Designing a minibinder against a DUF3859 domain-containing protein

The target is a DUF3859 domain-containing protein from Cytophagales.

Target sequence: MHRLVLPSLMKKKNTKTIEIEIINYGAYSEWDRVSNELPKFMALANTVDAVIGAEFGMIVEIRKAKGRYLDFLIEHPPFTDETGAVEPPFRGTFRVKHNPFQFFLGDSIWAPVEDKRGPWKLSILLEDEVIISKTIMIT

Starting binder sequence: MDDSWQSFYEAKAKRKILEIILEKKPDLKKIIIKVTPEGDDVIFKLNLDGKEKEVKFSKEAVEDAFGFMFSEDRKEIFEEYKEKLLEVLKQ

Here is the predicted structure of the unmutated complex.
């Protein structure tokens, strides 16, 4: 018989040396706009209330990757920009500046609130392969 | 490699820049912000009720100051680039 689905019982390594894990996820403090610190973890949650300023996401820890670049992707609900066009998924790249390195991947809720409700799938990628993913539901 | 400068940082920076613009010039009716990458820098082209202005930031500074809060660096970087934006708005 074939294995039809092998869940990530074993983390997929894109290189032998990189290590990544989720430290926490859910709700975070609404952060001061001039702070250099990561958002403070408030509550482990798969669901976060849709209120303006709610900060949500995950903190990951990355090891053995100093100097490497990783990509991220946020697949958000289909809200629109100022022209009325649907915003594509958010994407970006970050450089691992230290070993170990902690990184917050997430967002906050802004007006209008209603089109931000729904699933927010947060992914980190190495060389186009998803190595960590977490969904936060905004309700 | 995707040629667009990273859409997350673009979106976060646009939201913050818009907040700063409206705080300083609350009577503006139409604001368009276009992001154009240029090497290690990014240019924000602002159309403010038809008047065009530009401000240039480094990509690294935008990532640190306007995007994620994962920098160990100083909020002085944010304040320096905020001052650049405010100076452009005075013109």
């Amino acid at each position: 018989m074939h294995r039809l689905v092998l869940p990530s019982l074993m983390k997929k390594k894109n290189t032998k040396t990189i290590e990544i894990e989720i430290i926490n996820y859910g709700a975070y403090s609404e952060w001061d706009r001039v702070s250099n610190e990561l958002p403070k973890f408030m509550a482990l949650a798969n669901t976060v209330d849709a209120v303006i300023g709610a900060e949500f996401g995950m903190i990951v820890e990355i090891r053995k990757a100093k100097g490497r670049y990783l990509d991220f992707l946020i697949e958000h609900p289909p809200f629109t920009d100022e022209t009325g066009a649907v915003e594509p998924p958010f994407r970006g790249t970050f450089r691992v500046k230290h070993n170990p390195f902690q990184f917050f991947l997430g967002d906050s809720i802004w007006a209008p609130v209603e089109d931000k409700r729904g699933p927010w799938k947060l992914s980190i990628l190495l060389e186009d392969e998803v190595i960590i993913s977490k969904t936060i539901m905004i309700t | 490699m995707d040629d667009s400068w990273q859409s997350f940082y673009e979106a976060k920076a646009k939201r913050k820049i818009l907040e700063i613009i409206l705080e300083k010039k609350p009577d503006l009716k139409k604001i368009i912000i276009k992001v154009t990458p240029e090497g290690d820098d990014v240019i924000f082209k602002l159309n403010l009720d038809g008047k065009e202005k530009e401000v240039k930031f480094s990509k690294e500074a935008v990532e640190d100051a306007f995007g994620f809060m994962f920098s160990e660096d100083r909020k002085e970087i944010f304040e320096e680039y905020k001052e650049k934006l405010l100076e452009v708005l005075k013109q």

All structures here are predictions, and every rise, fall or lack of change in binding is computed rather than measured.

1. The replacement E19->D, in the binder's first helix, leaves computed binding about the same. E19 forms a salt bridge with target R33, while the shorter aspartate keeps no lasting contact. The backbone of binder R74 gains a hydrogen bond to target N36, so the lost bridge may be minor or compensated. The starting design remains the parent.

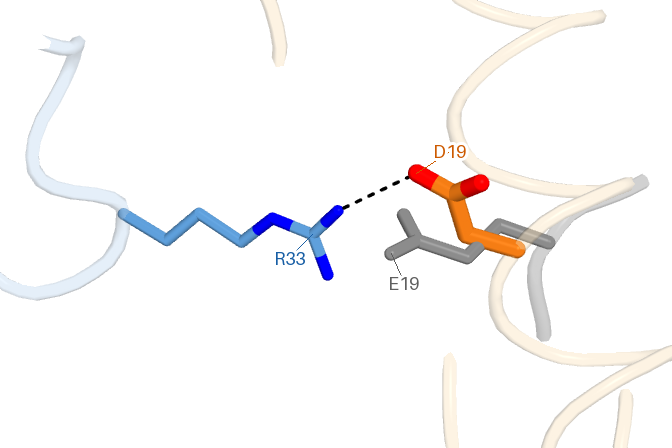
E19->D near target R33, with the old side chain in gray, the new one in orange and target residues in blue. In every panel, a dashed line is a polar contact in that particular model; only those that persist from model to model count as bonds in the text.

2. With F78->Q, in the third helix, computed binding goes down. F78 has no persistent target contact, yet the glutamine candidate cannot be placed reliably on the target, so contacts do not explain the loss. Perhaps an aromatic ring supports this part of the binder better than a flexible, polar side chain. The parent keeps F78.

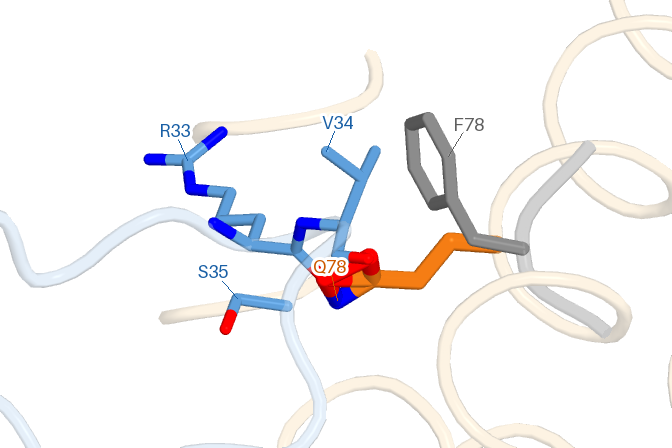
F78->Q with target R33, V34 and S35.

3. F8->L sends computed binding far down. In the parent, this first-helix phenylalanine rests against target F72, I74 and F90, and its backbone hydrogen-bonds to that of target R91. With leucine, the predicted complex is uncertain. Leucine is hydrophobic too, but probably cannot cover this patch as a broad, flat ring does. F8 stays.

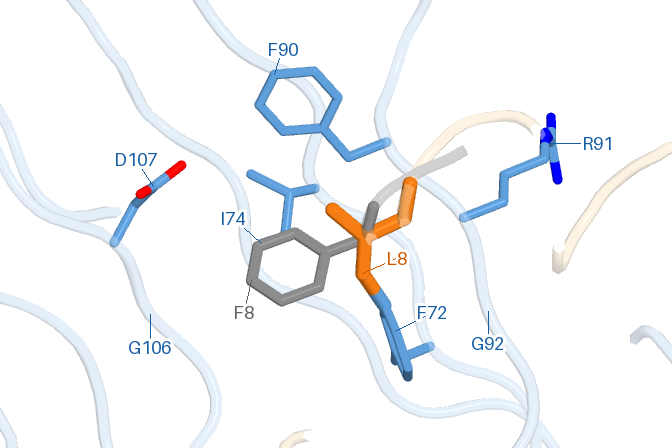
F8->L with target F72, I74, F90 and R91.

4. For F8->I, computed binding also drops sharply, and no dependable binding mode emerges. Isoleucine branches close to the backbone, giving it a different shape from leucine, but it likewise lacks a ring. The pair of results suggests that target F72, I74 and F90 need more than an oily partner. The parent is unchanged.

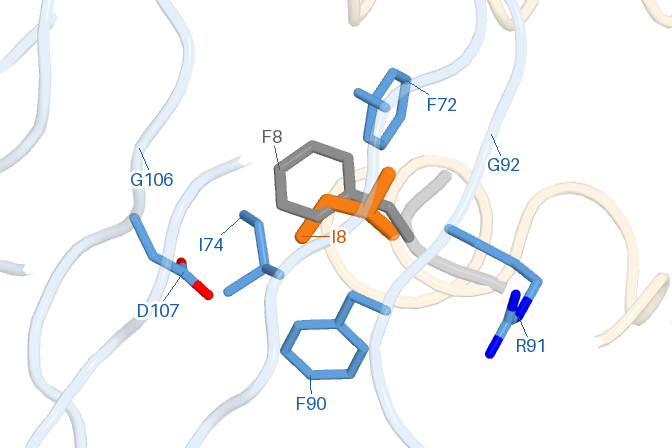
F8->I beside target F72, I74 and F90.

5. Computed binding goes down steeply with D64->K, in the second helix. D64 makes a salt bridge with target K97, and the lysine candidate has no trustworthy placement. Reversing the charge would turn attraction into repulsion, a plausible cause of the drop. D64 is retained.

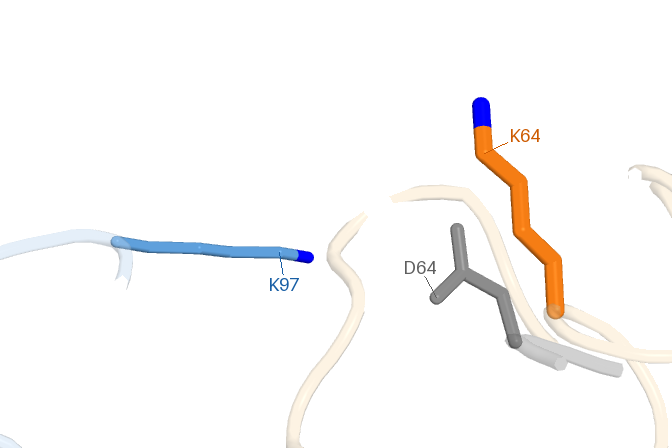
D64->K near target K97.

6. F78->Y makes computed binding go up. Where phenylalanine had no lasting contact, tyrosine lies against target V34. Binder F8 and K12 both gain contact with target W31, K12 trades its salt bridge with target D107 for one with D32, and binder K16 is no longer close to the like charge of target R33. Tyrosine keeps the ring that glutamine lacked, and its added hydroxyl may favor a slightly different seating. This candidate becomes the parent.

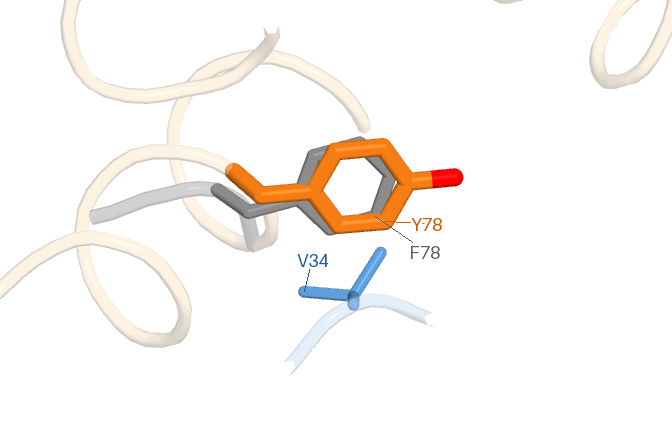
F78->Y beside target V34.

7. On the new parent, F8->L again brings computed binding far down. The phenylalanine now touches target W31 as well as F72, I74 and F90, and with leucine the binder's position becomes uncertain. The contacts gained with Y78 apparently cannot make up for the ring, so F8 stays.

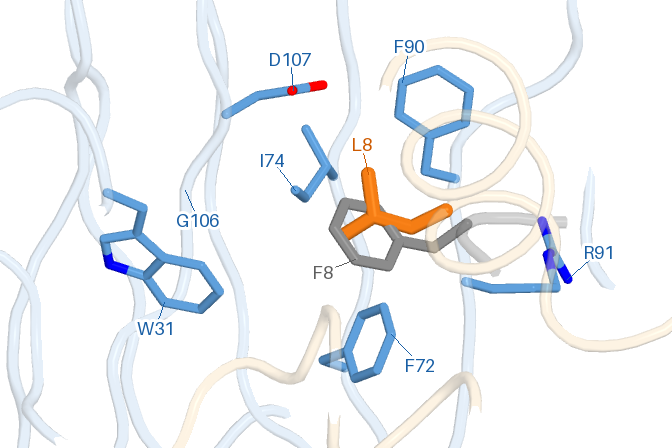
F8->L with target W31, F72, I74 and F90.

8. Computed binding goes down with Q6->N, in the loop before the first helix. Q6 lies against target G92 and T93 and hydrogen-bonds to both the backbone and side chain of T93. Asparagine, one carbon shorter, keeps only the G92 contact, probably because its amide falls short. Binder F8 and K12 also lose target W31, and K12 switches from target D32 back to D107. The replacement is discarded.

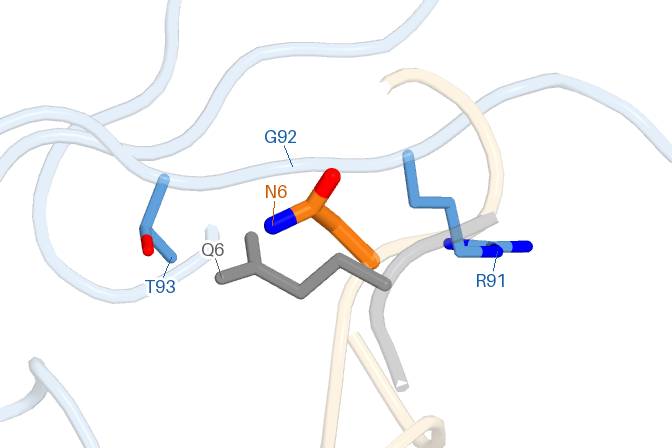
Q6->N with target R91, G92 and T93.

9. K12->R, in the first helix, leaves computed binding essentially level. Like lysine, arginine leans on target W31 and forms a salt bridge with target D32, as expected of another long, positive side chain. Binder F70 loses contact with target L38 at no evident cost. The parent keeps K12.

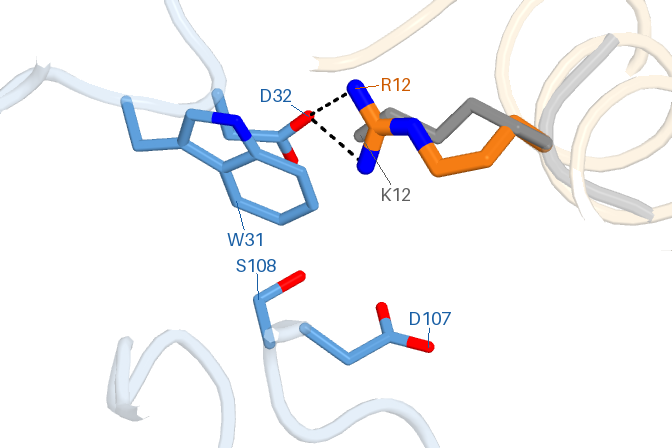
K12->R with target W31, D32, D107 and S108.

10. With R74->L, in the third helix, computed binding falls a long way. R74 hydrogen-bonds to the backbone of target R33 and S35, while its own backbone bonds to target N36. The leucine candidate yields no reliable complex. Leucine's side chain cannot donate hydrogen bonds, which probably weakens the hold on this target loop. R74 stays.

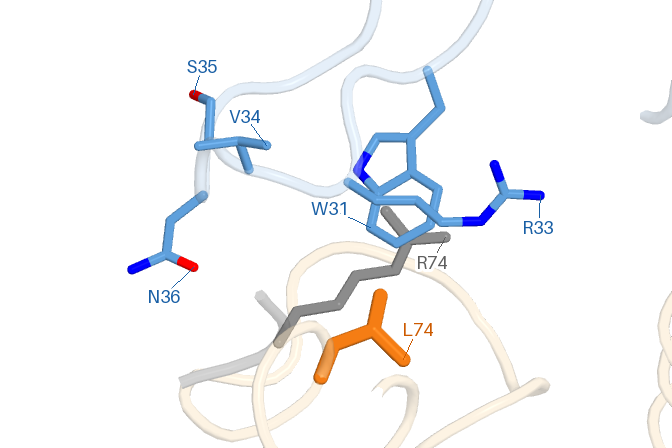
R74->L beside the target loop containing R33, V34, S35 and N36.

11. Q6->E lowers computed binding. Glutamine's contacts with target G92 and T93 disappear, and glutamate only grazes target R91, although binder D64 regains its salt bridge with target K97. Glutamate has the right length but lacks the amide's hydrogen-bond donor. Together with asparagine, this suggests that both reach and donor chemistry matter here. The parent keeps Q6.

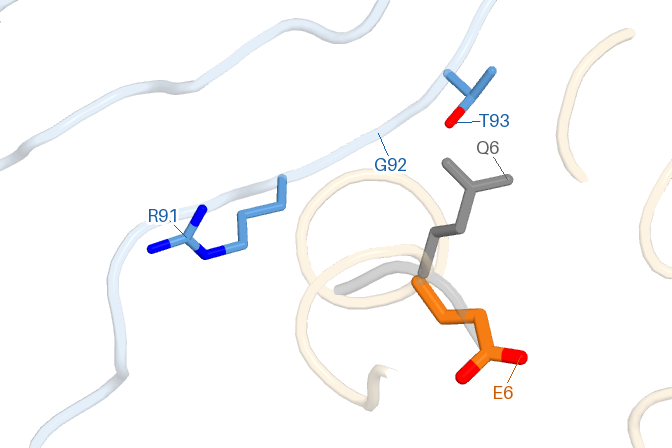
Q6->E with target R91, G92 and T93.

12. A large fall in computed binding follows K12->Y. Lysine touches target W31 and pairs with target D32, whereas the tyrosine candidate cannot be positioned with confidence. A ring might suit the tryptophan, but it is bulky and offers the aspartate no charge. Since arginine was tolerated, a flexible, positive side chain seems to be the requirement. K12 stays.

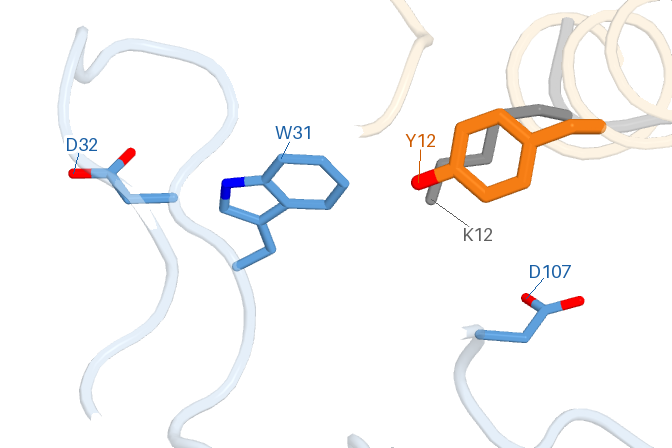
K12->Y with target W31, D32 and D107.

13. R15->Y, further along the first helix, takes computed binding far down. R15 forms a salt bridge with target D107 and lies against target W110, and with tyrosine the predicted arrangement is unreliable. Arginine's flat, charged tip suits an acid and an aromatic ring at once, so losing the charge is a likely cause. The parent is unchanged.

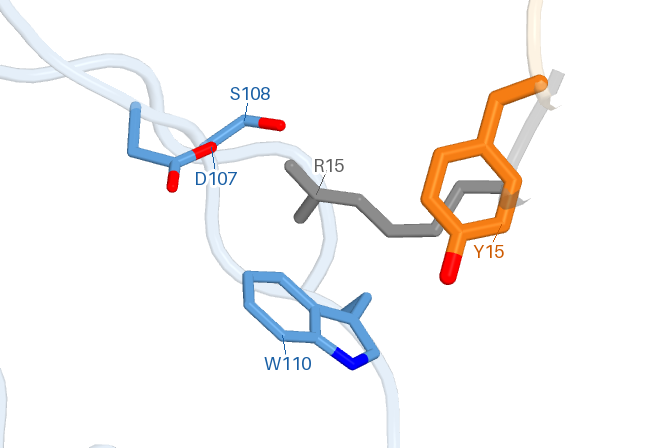
R15->Y with target D107, S108 and W110.

14. With F68->G, in the loop between the second and third helices, computed binding goes far up. F68 rests on target F103, whereas G68 makes a backbone-to-backbone hydrogen bond with target F104. Binder S71 and R74 gain hydrogen bonds to the backbone of target N36, and binder K12 adds target D107 while keeping D32. Some contacts go: binder Q6 packing on target T93, binder S7 bonding to target P89, and binder K16 pairing with target D32. Glycine's small size and flexibility probably let the loop settle against the target strand. This candidate becomes the parent.

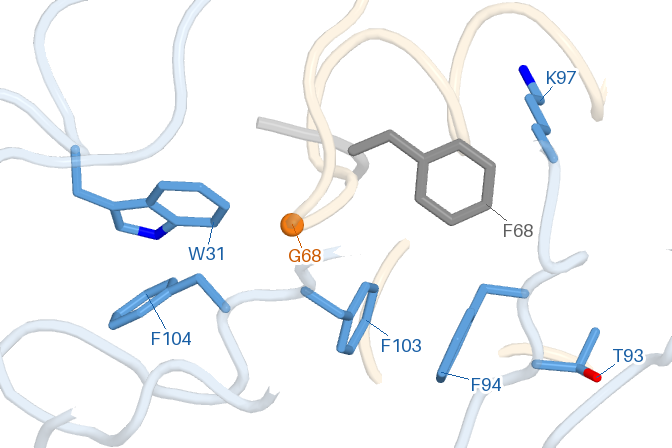
F68->G with target T93, F94, K97, F103 and F104.

15. G67->F, in the same loop, drives computed binding sharply down. G67 only brushes target W31, and the phenylalanine candidate has no dependable placement. So faint a contact explains little. The loop may need a backbone shape that favors glycine, or may lack room for a ring. G67 is retained.

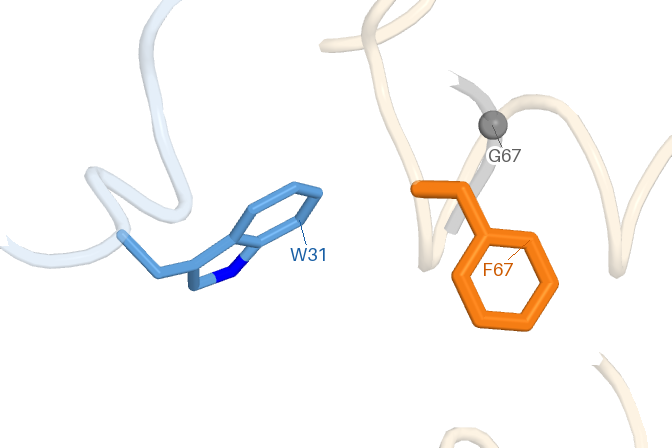
G67->F near target W31.

16. When K12->R is made on the G68 parent, computed binding goes down. Lysine touches target W31 and bridges target D32 and D107. Arginine keeps W31 and D107 but exchanges D32 for target E55 and comes close to the positive target R33. Binder K75 also loses its packing on target N36. Arginine kept D32 when it was neutral in candidate 9, so its larger tip may fit less well in the present arrangement. The parent keeps K12.

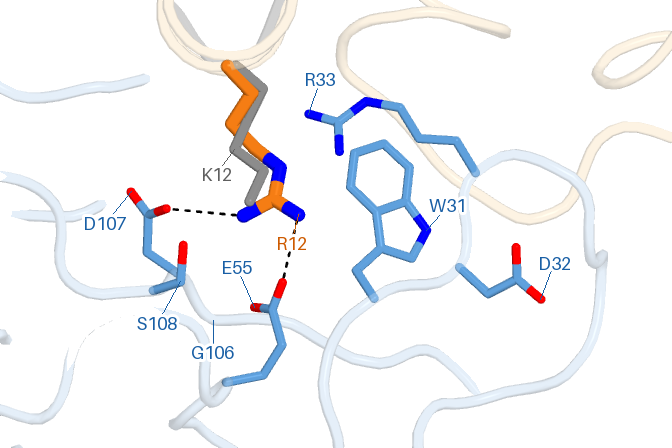
K12->R with target W31, D32, R33, E55 and D107.

The best design overall is candidate 14, which carries F68->G + F78->Y. Its computed binding is far above that of the starting design, and its interface is predicted with confidence.

Final binder sequence: MDDSWQSFYEAKAKRKILEIILEKKPDLKKIIIKVTPEGDDVIFKLNLDGKEKEVKFSKEAVEDAFGGMFSEDRKEIYEEYKEKLLEVLKQ

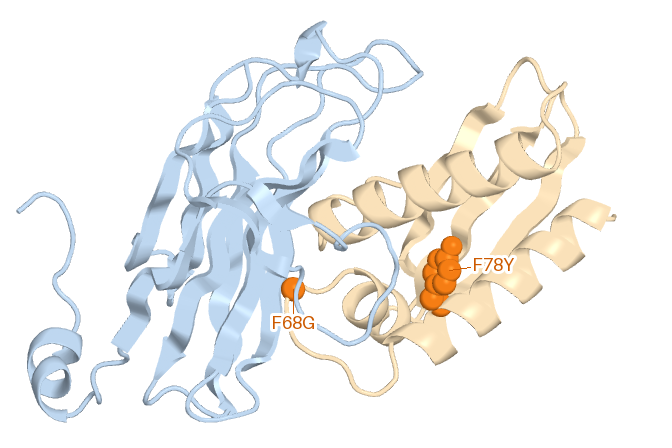
The whole final complex, with the target in pale blue, the binder in pale orange and the side chains that differ from the start as orange spheres.

Against this target, the predictions favor a first helix with phenylalanine at binder position 8, covering target F72, I74 and F90, and backbone hydrogen bonds from binder S7 and F8 to target R91. They favor long, positive side chains alongside: lysine at 12 for target W31, D32 and D107, and arginine at 15 for target D107 and W110. Glutamine at 6 and aspartate at 64 outperform the alternatives tried, though only on earlier parents, and neither is among the main final contacts.

The rest of the modelled interface favors glycine at binder positions 67 and 68, with the backbone of 68 bonded to target F104 and neighboring M69 against target F101 and F103. Binder residues 70 to 72, 74 and 75 hold the target loop around N36, with arginine preferred at 74 for its hydrogen bonds, and tyrosine at 78 lies on target V34.

The predictions argue against aliphatic replacements at binder position 8, tyrosine at 12 or 15, leucine at 74, lysine at 64, phenylalanine at 67 or 68, and glutamine at 78. Even conservative replacements, such as asparagine at 6 or arginine at 12, can lower computed binding, and their effect can depend on the parent.